# Designing an antibody Fv against a Methanobacterium bacterial repeat domain-containing protein

Target sequence: MTCQVRIHAGDNGSVSPQGEFEVEQSSHVYILAEPEPGYQVEMWYINGNQLYGGTKQFRVTAINNELEIRVTFSRTQ

Starting Fv, with heavy (HC) and light (LC) chains each numbered sequentially: VH: QVQLQQSGPGLVKPSQTLSLTCAISGDSDSGGIKIRNWIRQSPSRGLEWLGRIYYEIEGLNDYALSVKSRITINPDTSKNQFSLQLNSVTPEDTAVYYCAREERSEESESSIWGQGTLVTVSS VL: DIQMTQSPSSLSASVGDRVTITCRASQTVSHLLAWYQQKPGKAPKLLIYAASNLQSGVPSRFSGSGSGTDFTLTISSLQPEDFATYYCQQNYSGYTFGQGTKVEIK

Modelled complex:
């Protein structure tokens, strides 16, 4: 079984990996956000749901049929 | 039907580690965000959230300030389980401990709790 | 931490009464507030999430309202099975619970 993965960053930073791809279910996906200078991670969203926490990186296990990840950035001030 | 079954010792000596396990059965995939919580309840403090993890996500653990230095919550995805470890316990940690399965999707939220485990901390 | 204060701490009511319980947060929690029901010896049960959304299987006599710092749980016509303790919980920043409101039979 596979999981459809979509990972995208908002303005003022990047995320790795980015784009659309498939992984086998139970696979690990390592996510790293890279804010532009003067910016920080504002918010992570998985399948449209806001996560509690603003770390730059985490590992997600693909246990569903779909995994959509979005990150936003804000100024550090 | 989703059911949460708690296990672990009900008596712990001061300065030792409280360890509990929560096993989830009957779970169905809704496609939502899967959050796993530990909460405790005592007459003096009422309901007190201890922390959460995201079941399929490592690195976003969030713990209550009151226990942050002593608590660890870990998933065991191969067994559909998650655990609580609370180090260096005192009698103030005596409570009924609950695990909770929280799931969020675009249109809904659910929160299902285990049966509760009375943990007494005494010599 | 965000403090949640419920009012009243307890109340006595009769079957058929309209019951109103309030919850106040020490700072805004937007709409991220849940209501739980707990009966003796049982785990809490989710009634309402996101201030006003009724959980599946919960009777329509339960309703919730409010946003920001002030929230209300209403039971429009109290039934015998509604005698319990009710808790609010914010999930805006960490989770914190109110101290509870015990609804007793008059």
């Amino acid at each position: 079984m596979t999981c459809q993965v979509r990972i995208h960053a908002g303005d003022n930073g990047s995320v790795s990996p980015q784009g659309e791809f498939e992984v086998e279910q139970s696979s690990h996906v390592y996510i790293l956000a890279e804010p532009e200078p003067g910016y920080q991670v504002e918010m992570w969203y998985i399948n449209g749901n806001q996560l509690y926490g603003g770390t730059k990186q985490f590992r997600v296990t693909a246990i569903n049929n779909e995994l959509e990840i979005r990150v936003t950035f804000s100024r550090t001030q | 039907q989703v059911q949460l079954q708690q296990s672990g010792p009900g008596l712990v000596k001061p300065s030792q580690t409280l360890s509990l396990t929560c096993a989830i059965s009957g779970d169905s995939d809704s496609g939502g965000i899967k959050i796993r919580n530990w909460i405790r309840q005592s007459p003096s403090r009422g309901l007190e959230w201890l922390g959460r993890i995201y079941y399929e996500i490592e690195g976003l653990n969030d713990y209550a300030l009151s226990v942050k230095s002593r608590i660890t919550i870990n998933p065991d995805t191969s067994k559909n389980q998650f655990s609580l470890q609370l180090n260096s316990v005192t009698p103030e940690d005596t409570a009924v401990y609950y695990c909770a399965r929280e799931e969020r999707s675009e249109e809904s939220e659910s929160s299902i709790w285990g049966q509760g485990t009375l943990v007494t901390v005494s010599s | 931490d965000i403090q949640m204060t419920q009012s009243p701490s307890s109340l006595s009511a009769s079957v058929g009464d309209r019951v109103t319980i309030t919850c106040r947060a020490s700072q805004t929690v937007s709409h991220l507030l849940a209501w739980y029901q707990q009966k003796p010896g049982k785990a809490p049960k989710l009634l309402i999430y996101a201030a006003s959304n009724l959980q599946s299987g919960v009777p329509s006599r339960f309703s919730g309202s409010g946003s920001g710092t002030d929230f209300t749980l209403t039971i429009s016509s109290l039934q015998p099975e509604d005698f319990a303790t009710y808790y609010c919980q914010q999930n805006y920043s960490g989770y914190t619970f109110g101290q509870g409101t015990k609804v007793e039979i008059k």

All structures and binding outcomes here come from prediction, and none from measurement.

## Step 1: LC Y95K

LC Y95, in CDR-L3, rests against target Y52. With Y95K on the binder, predicted affinity roughly matches that of the starting design. The lysine makes no lasting contact with the target, so the aromatic contact it removes seems dispensable. The starting sequence remains the working design.

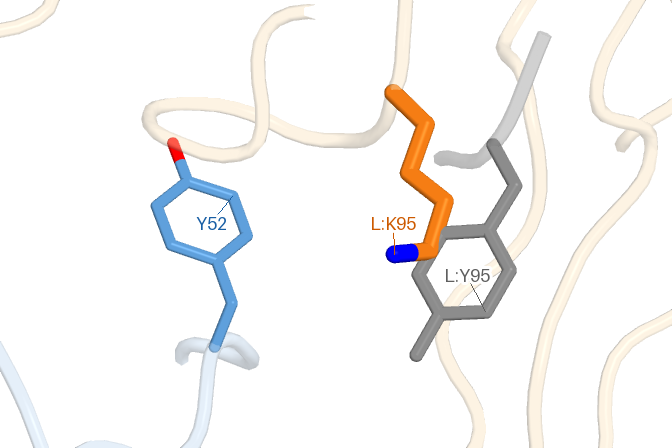
LC Y95K near target Y52, with the old side chain in gray, the new one in orange and the target's residues in blue. Here and below, any dashes link polar atoms that lie close in one sampled model; the text goes by what most predictions agree on, which may be fewer bonds.

## Step 2: HC L60M

HC L60, in CDR-H2, lies against target T55 and F58. Once L60M is in the sequence, affinity is predicted to be higher. Methionine keeps both contacts and adds target W44 and L51. Its longer, flexible side chain probably reaches further into this hydrophobic patch than branched leucine can. M60 joins the working design.

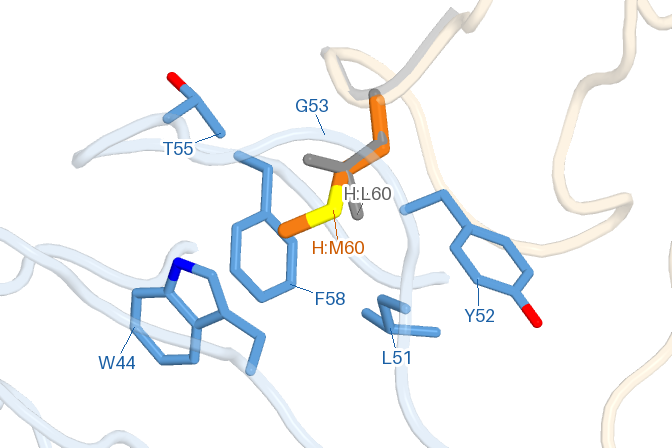
HC L60M among target W44, L51, T55 and F58.

## Step 3: HC Y54N

HC Y54, in CDR-H2, covers target L51 and hydrogen-bonds to the backbone of target Y52. Following Y54N, modelled binding is reduced. The variant has no reliable docked position, so its contacts cannot be read. Asparagine is likely too short and polar to do both of the tyrosine's jobs. Y54 stays.

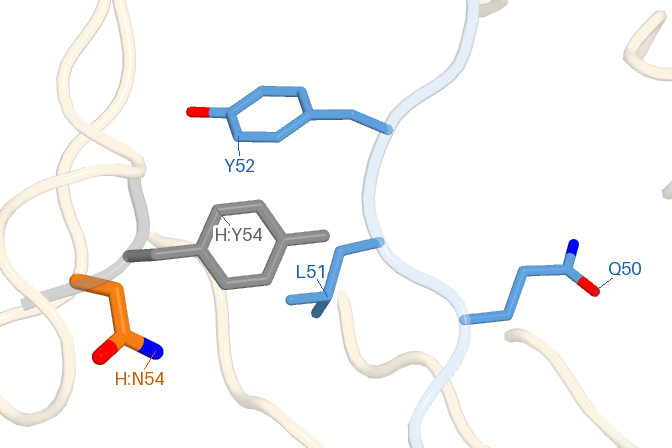
HC Y54N beside target Q50, L51 and Y52.

## Step 4: HC R104K

HC R104, in CDR-H3, leans on target Y52 and forms a hydrogen bond with it. When it becomes lysine, the predicted outcome is essentially no change. K104 retains the hydrogen bond but loses the packing, which suggests that arginine's flat guanidinium group adds little here. The working design keeps R104.

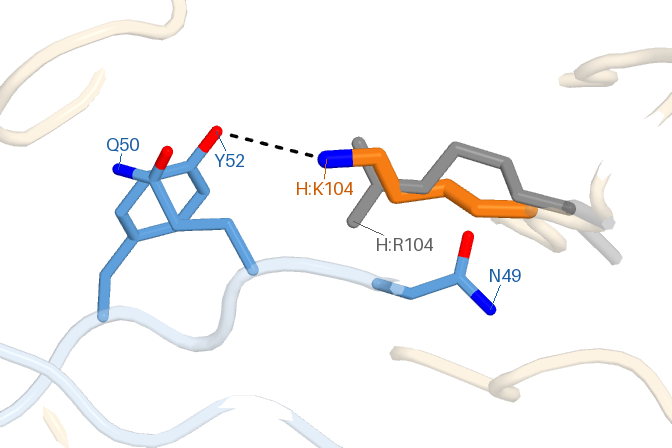
HC R104K near target N49, Q50 and Y52.

## Step 5: HC M60F

HC M60 contacts target W44, L51, T55 and F58. The computed interaction between the target and the M60F variant is about the same as for the working design. Phenylalanine holds all four contacts and extends to target Y52 and G53. The patch appears to accept either large hydrophobic side chain, without rewarding the extra coverage. M60 is retained.

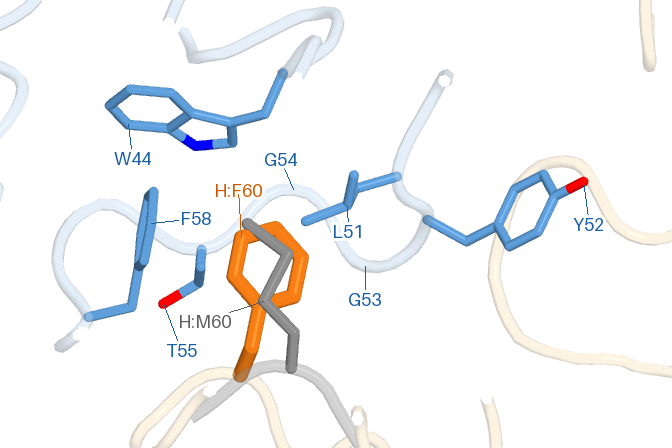
HC M60F against target W44, L51, Y52, G53, T55 and F58.

## Step 6: LC Y92L

LC Y92, in CDR-L3, only grazes target Y52. With Y92L on the binder, predicted affinity falls below that of the working design. Leucine brushes target M43, Q50 and Y52 without settling against any of them. Such faint contacts do not explain the decline, and the replacement is dropped.

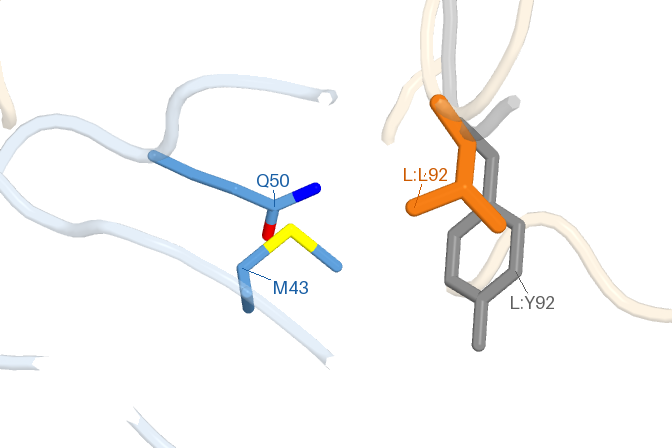
LC Y92L near target M43 and Q50, with the old binder laid onto the new pose.

## Step 7: HC E58P

HC E58, in CDR-H2, engages target R59 in three ways: a backbone-to-backbone hydrogen bond, packing and a salt bridge. Once E58P is in place, expected affinity is much lower, and no dependable pose emerges. Proline has neither a charge nor a backbone NH, and its ring restricts the main chain. It probably disrupts the pairing with the target's strand as well as removing the salt bridge. E58 stays.

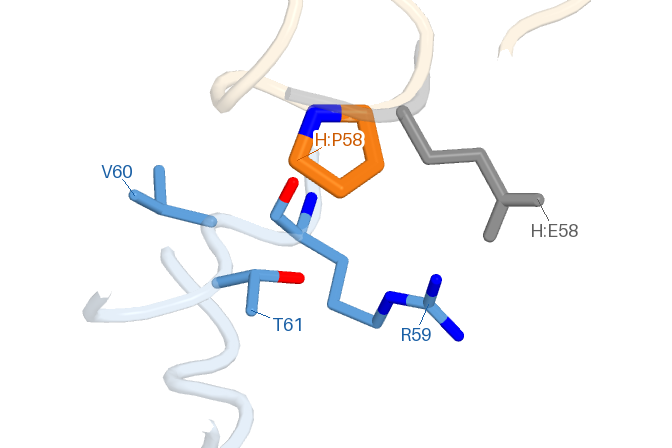
HC E58P beside target R59, V60 and T61, with the variant laid onto the earlier design's pose.

## Step 8: HC E58R

This replacement puts a positive charge where HC E58 forms its salt bridge with target R59. Following E58R, predicted binding is sharply reduced, and the Fv cannot be placed with confidence. Arginine can still make backbone hydrogen bonds, but it would face a like charge. Taken with proline, this suggests that the acidic side chain itself matters. The working design keeps E58.

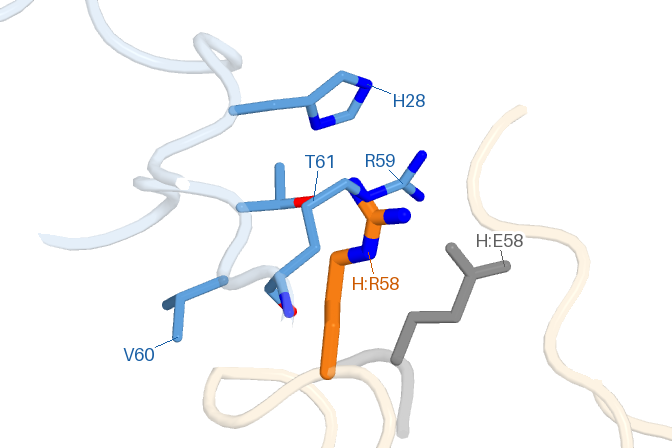
HC E58R near target H28, R59, V60 and T61, with the variant laid onto the earlier design's pose.

## Step 9: HC I57R

HC I57, in CDR-H2, nestles against target I46, F58 and V60. When it becomes arginine, the predicted outcome is a steep decline. The model finds no convincing arrangement for the complex. All three partners are nonpolar strand residues, so burying a long, charged side chain among them is likely to be costly. I57 is retained.

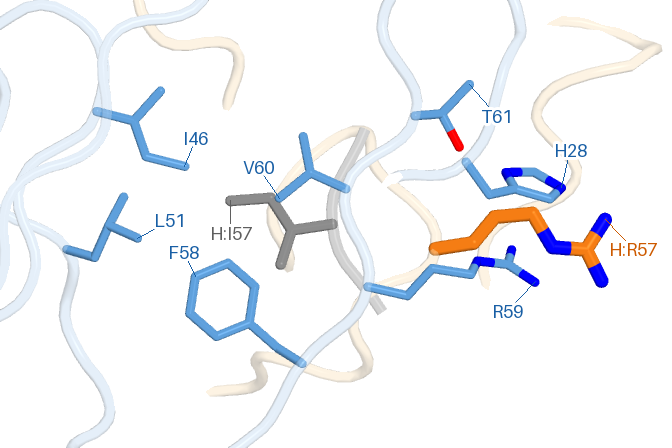
HC I57R among target I46, F58 and V60, with the variant laid onto the earlier design's pose.

## Step 10: LC N91L

LC N91, in CDR-L3, hydrogen-bonds through its backbone to target Y52. The modelled interaction between the target and the N91L variant is largely unaffected. Leucine only skims that tyrosine, while HC R52 gains a hydrogen bond to the backbone of target Y52. The new bond may offset the lost one, or neither may count for much. N91 stays.

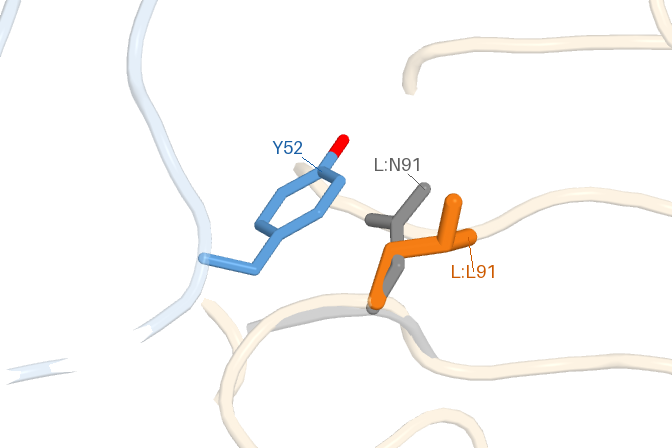
LC N91L near target Y52, with the old binder laid onto the new pose.

## Step 11: HC G31N

HC G31, in CDR-H1, makes only glancing contact with target loop residues N47 and N64. With G31N on the binder, predicted affinity rises above that of the working design. The asparagine also comes near target N49 and N65, though every contact remains light. An amide is a reasonable match for this asparagine-rich edge, but no specific bond accounts for the gain. N31 is carried forward alongside M60.

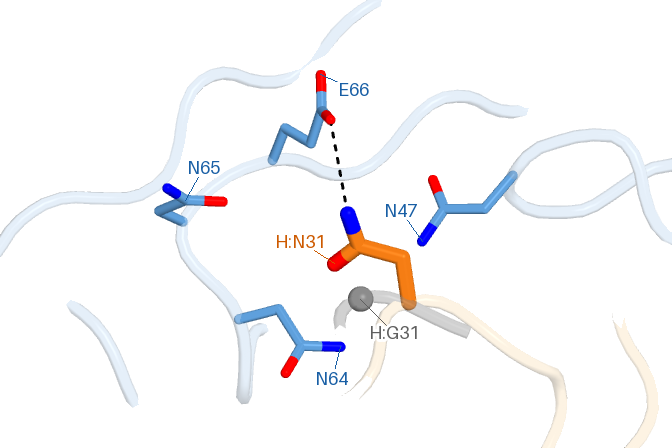
HC G31N near target N47, N64, N65 and E66.

## Step 12: HC M60L

This replacement restores the original leucine where HC M60 touches target W44, L51, T55 and F58. Once M60L is in the sequence, computed affinity is far lower. Leucine contacts target L51, G53, T55 and F58 but misses W44. Elsewhere, LC Y92 gains a backbone hydrogen bond to target Q50, and HC Y55 loses its packing against target I63. Poorer filling near the tryptophan may shift the whole Fv. The working design keeps M60.

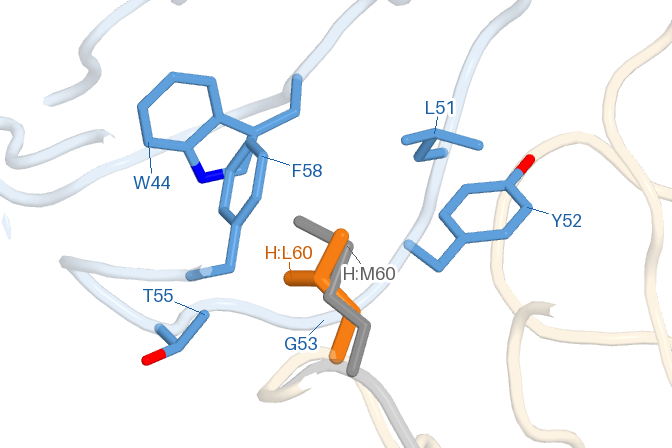
HC M60L among target W44, L51, G53, T55 and F58.

## Step 13: HC M60Q

HC M60 sits on the patch formed by target W44, L51, T55 and F58. Following M60Q, predicted binding is greatly reduced, and the pose becomes uncertain. Glutamine is about as long as methionine but ends in a polar amide. Reach alone therefore seems insufficient, and the side chain probably must be hydrophobic too. M60 stays.

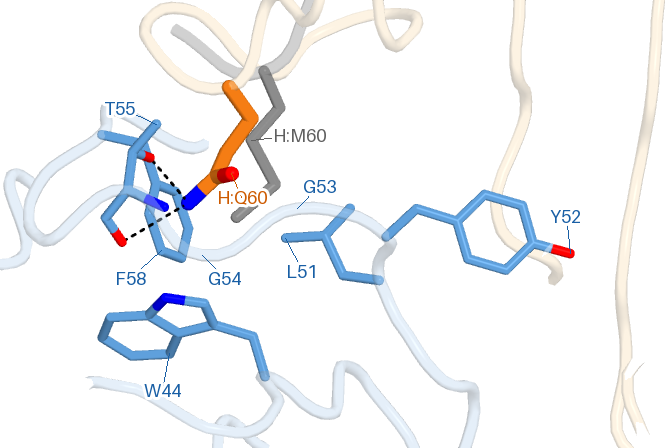
HC M60Q beside target W44, L51, T55 and F58.

## Step 14: HC R52M

In the working design, HC R52 of CDR-H2 has only marginal contact with target Y52. When it becomes methionine, the predicted outcome is a decline. M52 actually packs more closely against the tyrosine, so the contacts do not explain the loss. The arginine may instead contribute through its charge or by supporting the binder's loops. R52 is retained.

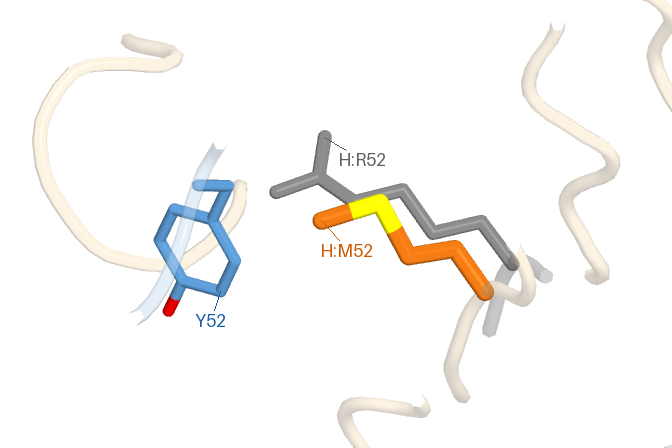
HC R52M next to target Y52.

## Step 15: HC E56K

HC E56, in CDR-H2, shares a backbone-to-backbone hydrogen bond with target T61 and lies against target I63. The interaction between the target and the E56K variant is predicted to benefit. Lysine preserves both contacts and also packs against T61. Its longer hydrocarbon stem plausibly covers this surface better. No new salt bridge appears, so the role of the charge reversal is unclear. K56 enters the working design.

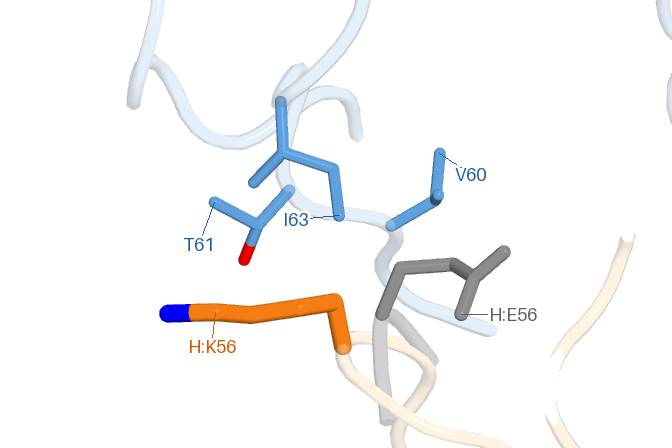
HC E56K alongside target V60, T61 and I63.

## Step 16: LC Y92G

LC Y92 still makes only slight contact with target Y52. With Y92G on the binder, predicted affinity is increased relative to the working design. Glycine has no persistent contact with the target, so any benefit is presumably indirect. Since leucine fared worse than tyrosine, size alone is not the explanation, and glycine's backbone freedom may help CDR-L3 settle. G92 is carried forward.

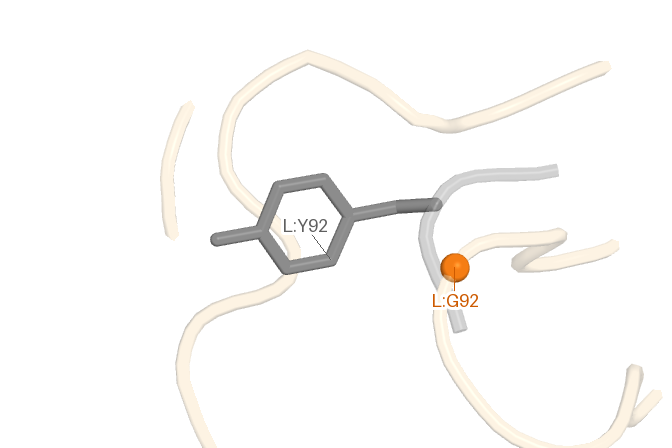
LC Y92G, with no target residue close enough to be drawn.

## Step 17: HC M60L

HC M60 now contacts target W44, L51, Y52, T55 and F58, and leucine is tried in this updated background. Once M60L is in the sequence, affinity is expected to be much lower. Leucine holds on to only target L51 and F58. It again misses W44, which both methionine and phenylalanine reach, supporting the idea that this patch needs a longer hydrophobic side chain. M60 stays.

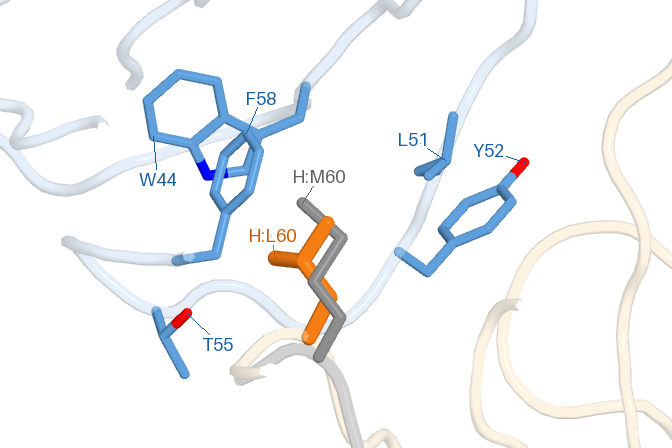
HC M60L among target W44, L51, Y52, T55 and F58.

## The resulting design

The best design carries HC G31N/E56K/L60M and LC Y92G. It is predicted to bind far better than the starting Fv, and its interface is modelled with confidence.

Final sequence: VH: QVQLQQSGPGLVKPSQTLSLTCAISGDSDSNGIKIRNWIRQSPSRGLEWLGRIYYKIEGMNDYALSVKSRITINPDTSKNQFSLQLNSVTPEDTAVYYCAREERSEESESSIWGQGTLVTVSS VL: DIQMTQSPSSLSASVGDRVTITCRASQTVSHLLAWYQQKPGKAPKLLIYAASNLQSGVPSRFSGSGSGTDFTLTISSLQPEDFATYYCQQNGSGYTFGQGTKVEIK

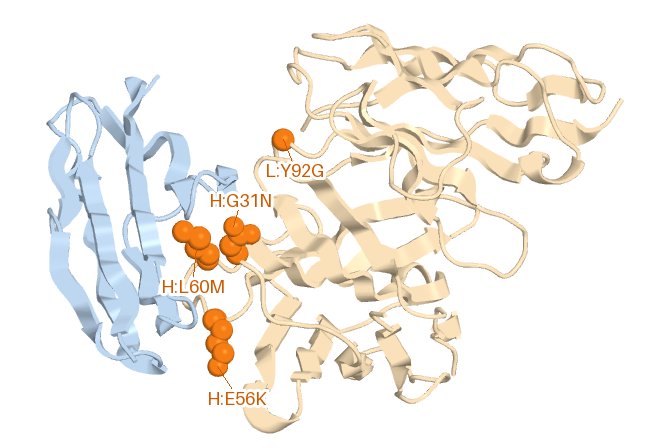
The whole final complex, with the target in pale blue, the binder in pale orange and the side chains that differ from the start as orange spheres.

## What this target wants from a binder

The predictions favor an interface carried mainly by CDR-H2, with backbone hydrogen bonds from HC K56 to target T61 and from HC E58 to target R59. Along this stretch they prefer lysine over glutamate at HC 56, a nonpolar residue at HC 57 against target I46, F58 and V60, and an acid at HC 58 opposite target R59. HC 60 does best with a large hydrophobic side chain that reaches target W44, either methionine or phenylalanine.

They also favor keeping tyrosine at HC 54, which in the final model packs against target L51 and Y52 and hydrogen-bonds to the L51 backbone. HC I33 on target I46, N49 and L51, HC Y55 on target I63, and framework residue HC D62 on target Y52 complete the interface, although none of the three is varied. At the margins, asparagine at HC 31 and glycine at LC 92 help for less certain reasons, while HC 104, LC 91 and LC 95 each tolerate the one replacement tried.

The predictions argue against arginine at HC 57, proline or arginine at HC 58, and leucine or glutamine at HC 60, which bring the largest losses. Asparagine at HC 54, methionine at HC 52 and leucine at LC 92 are also disfavored. Extra contacts do not by themselves improve modelled binding, and the well-matched chemistry along CDR-H2 appears to be the part most worth preserving.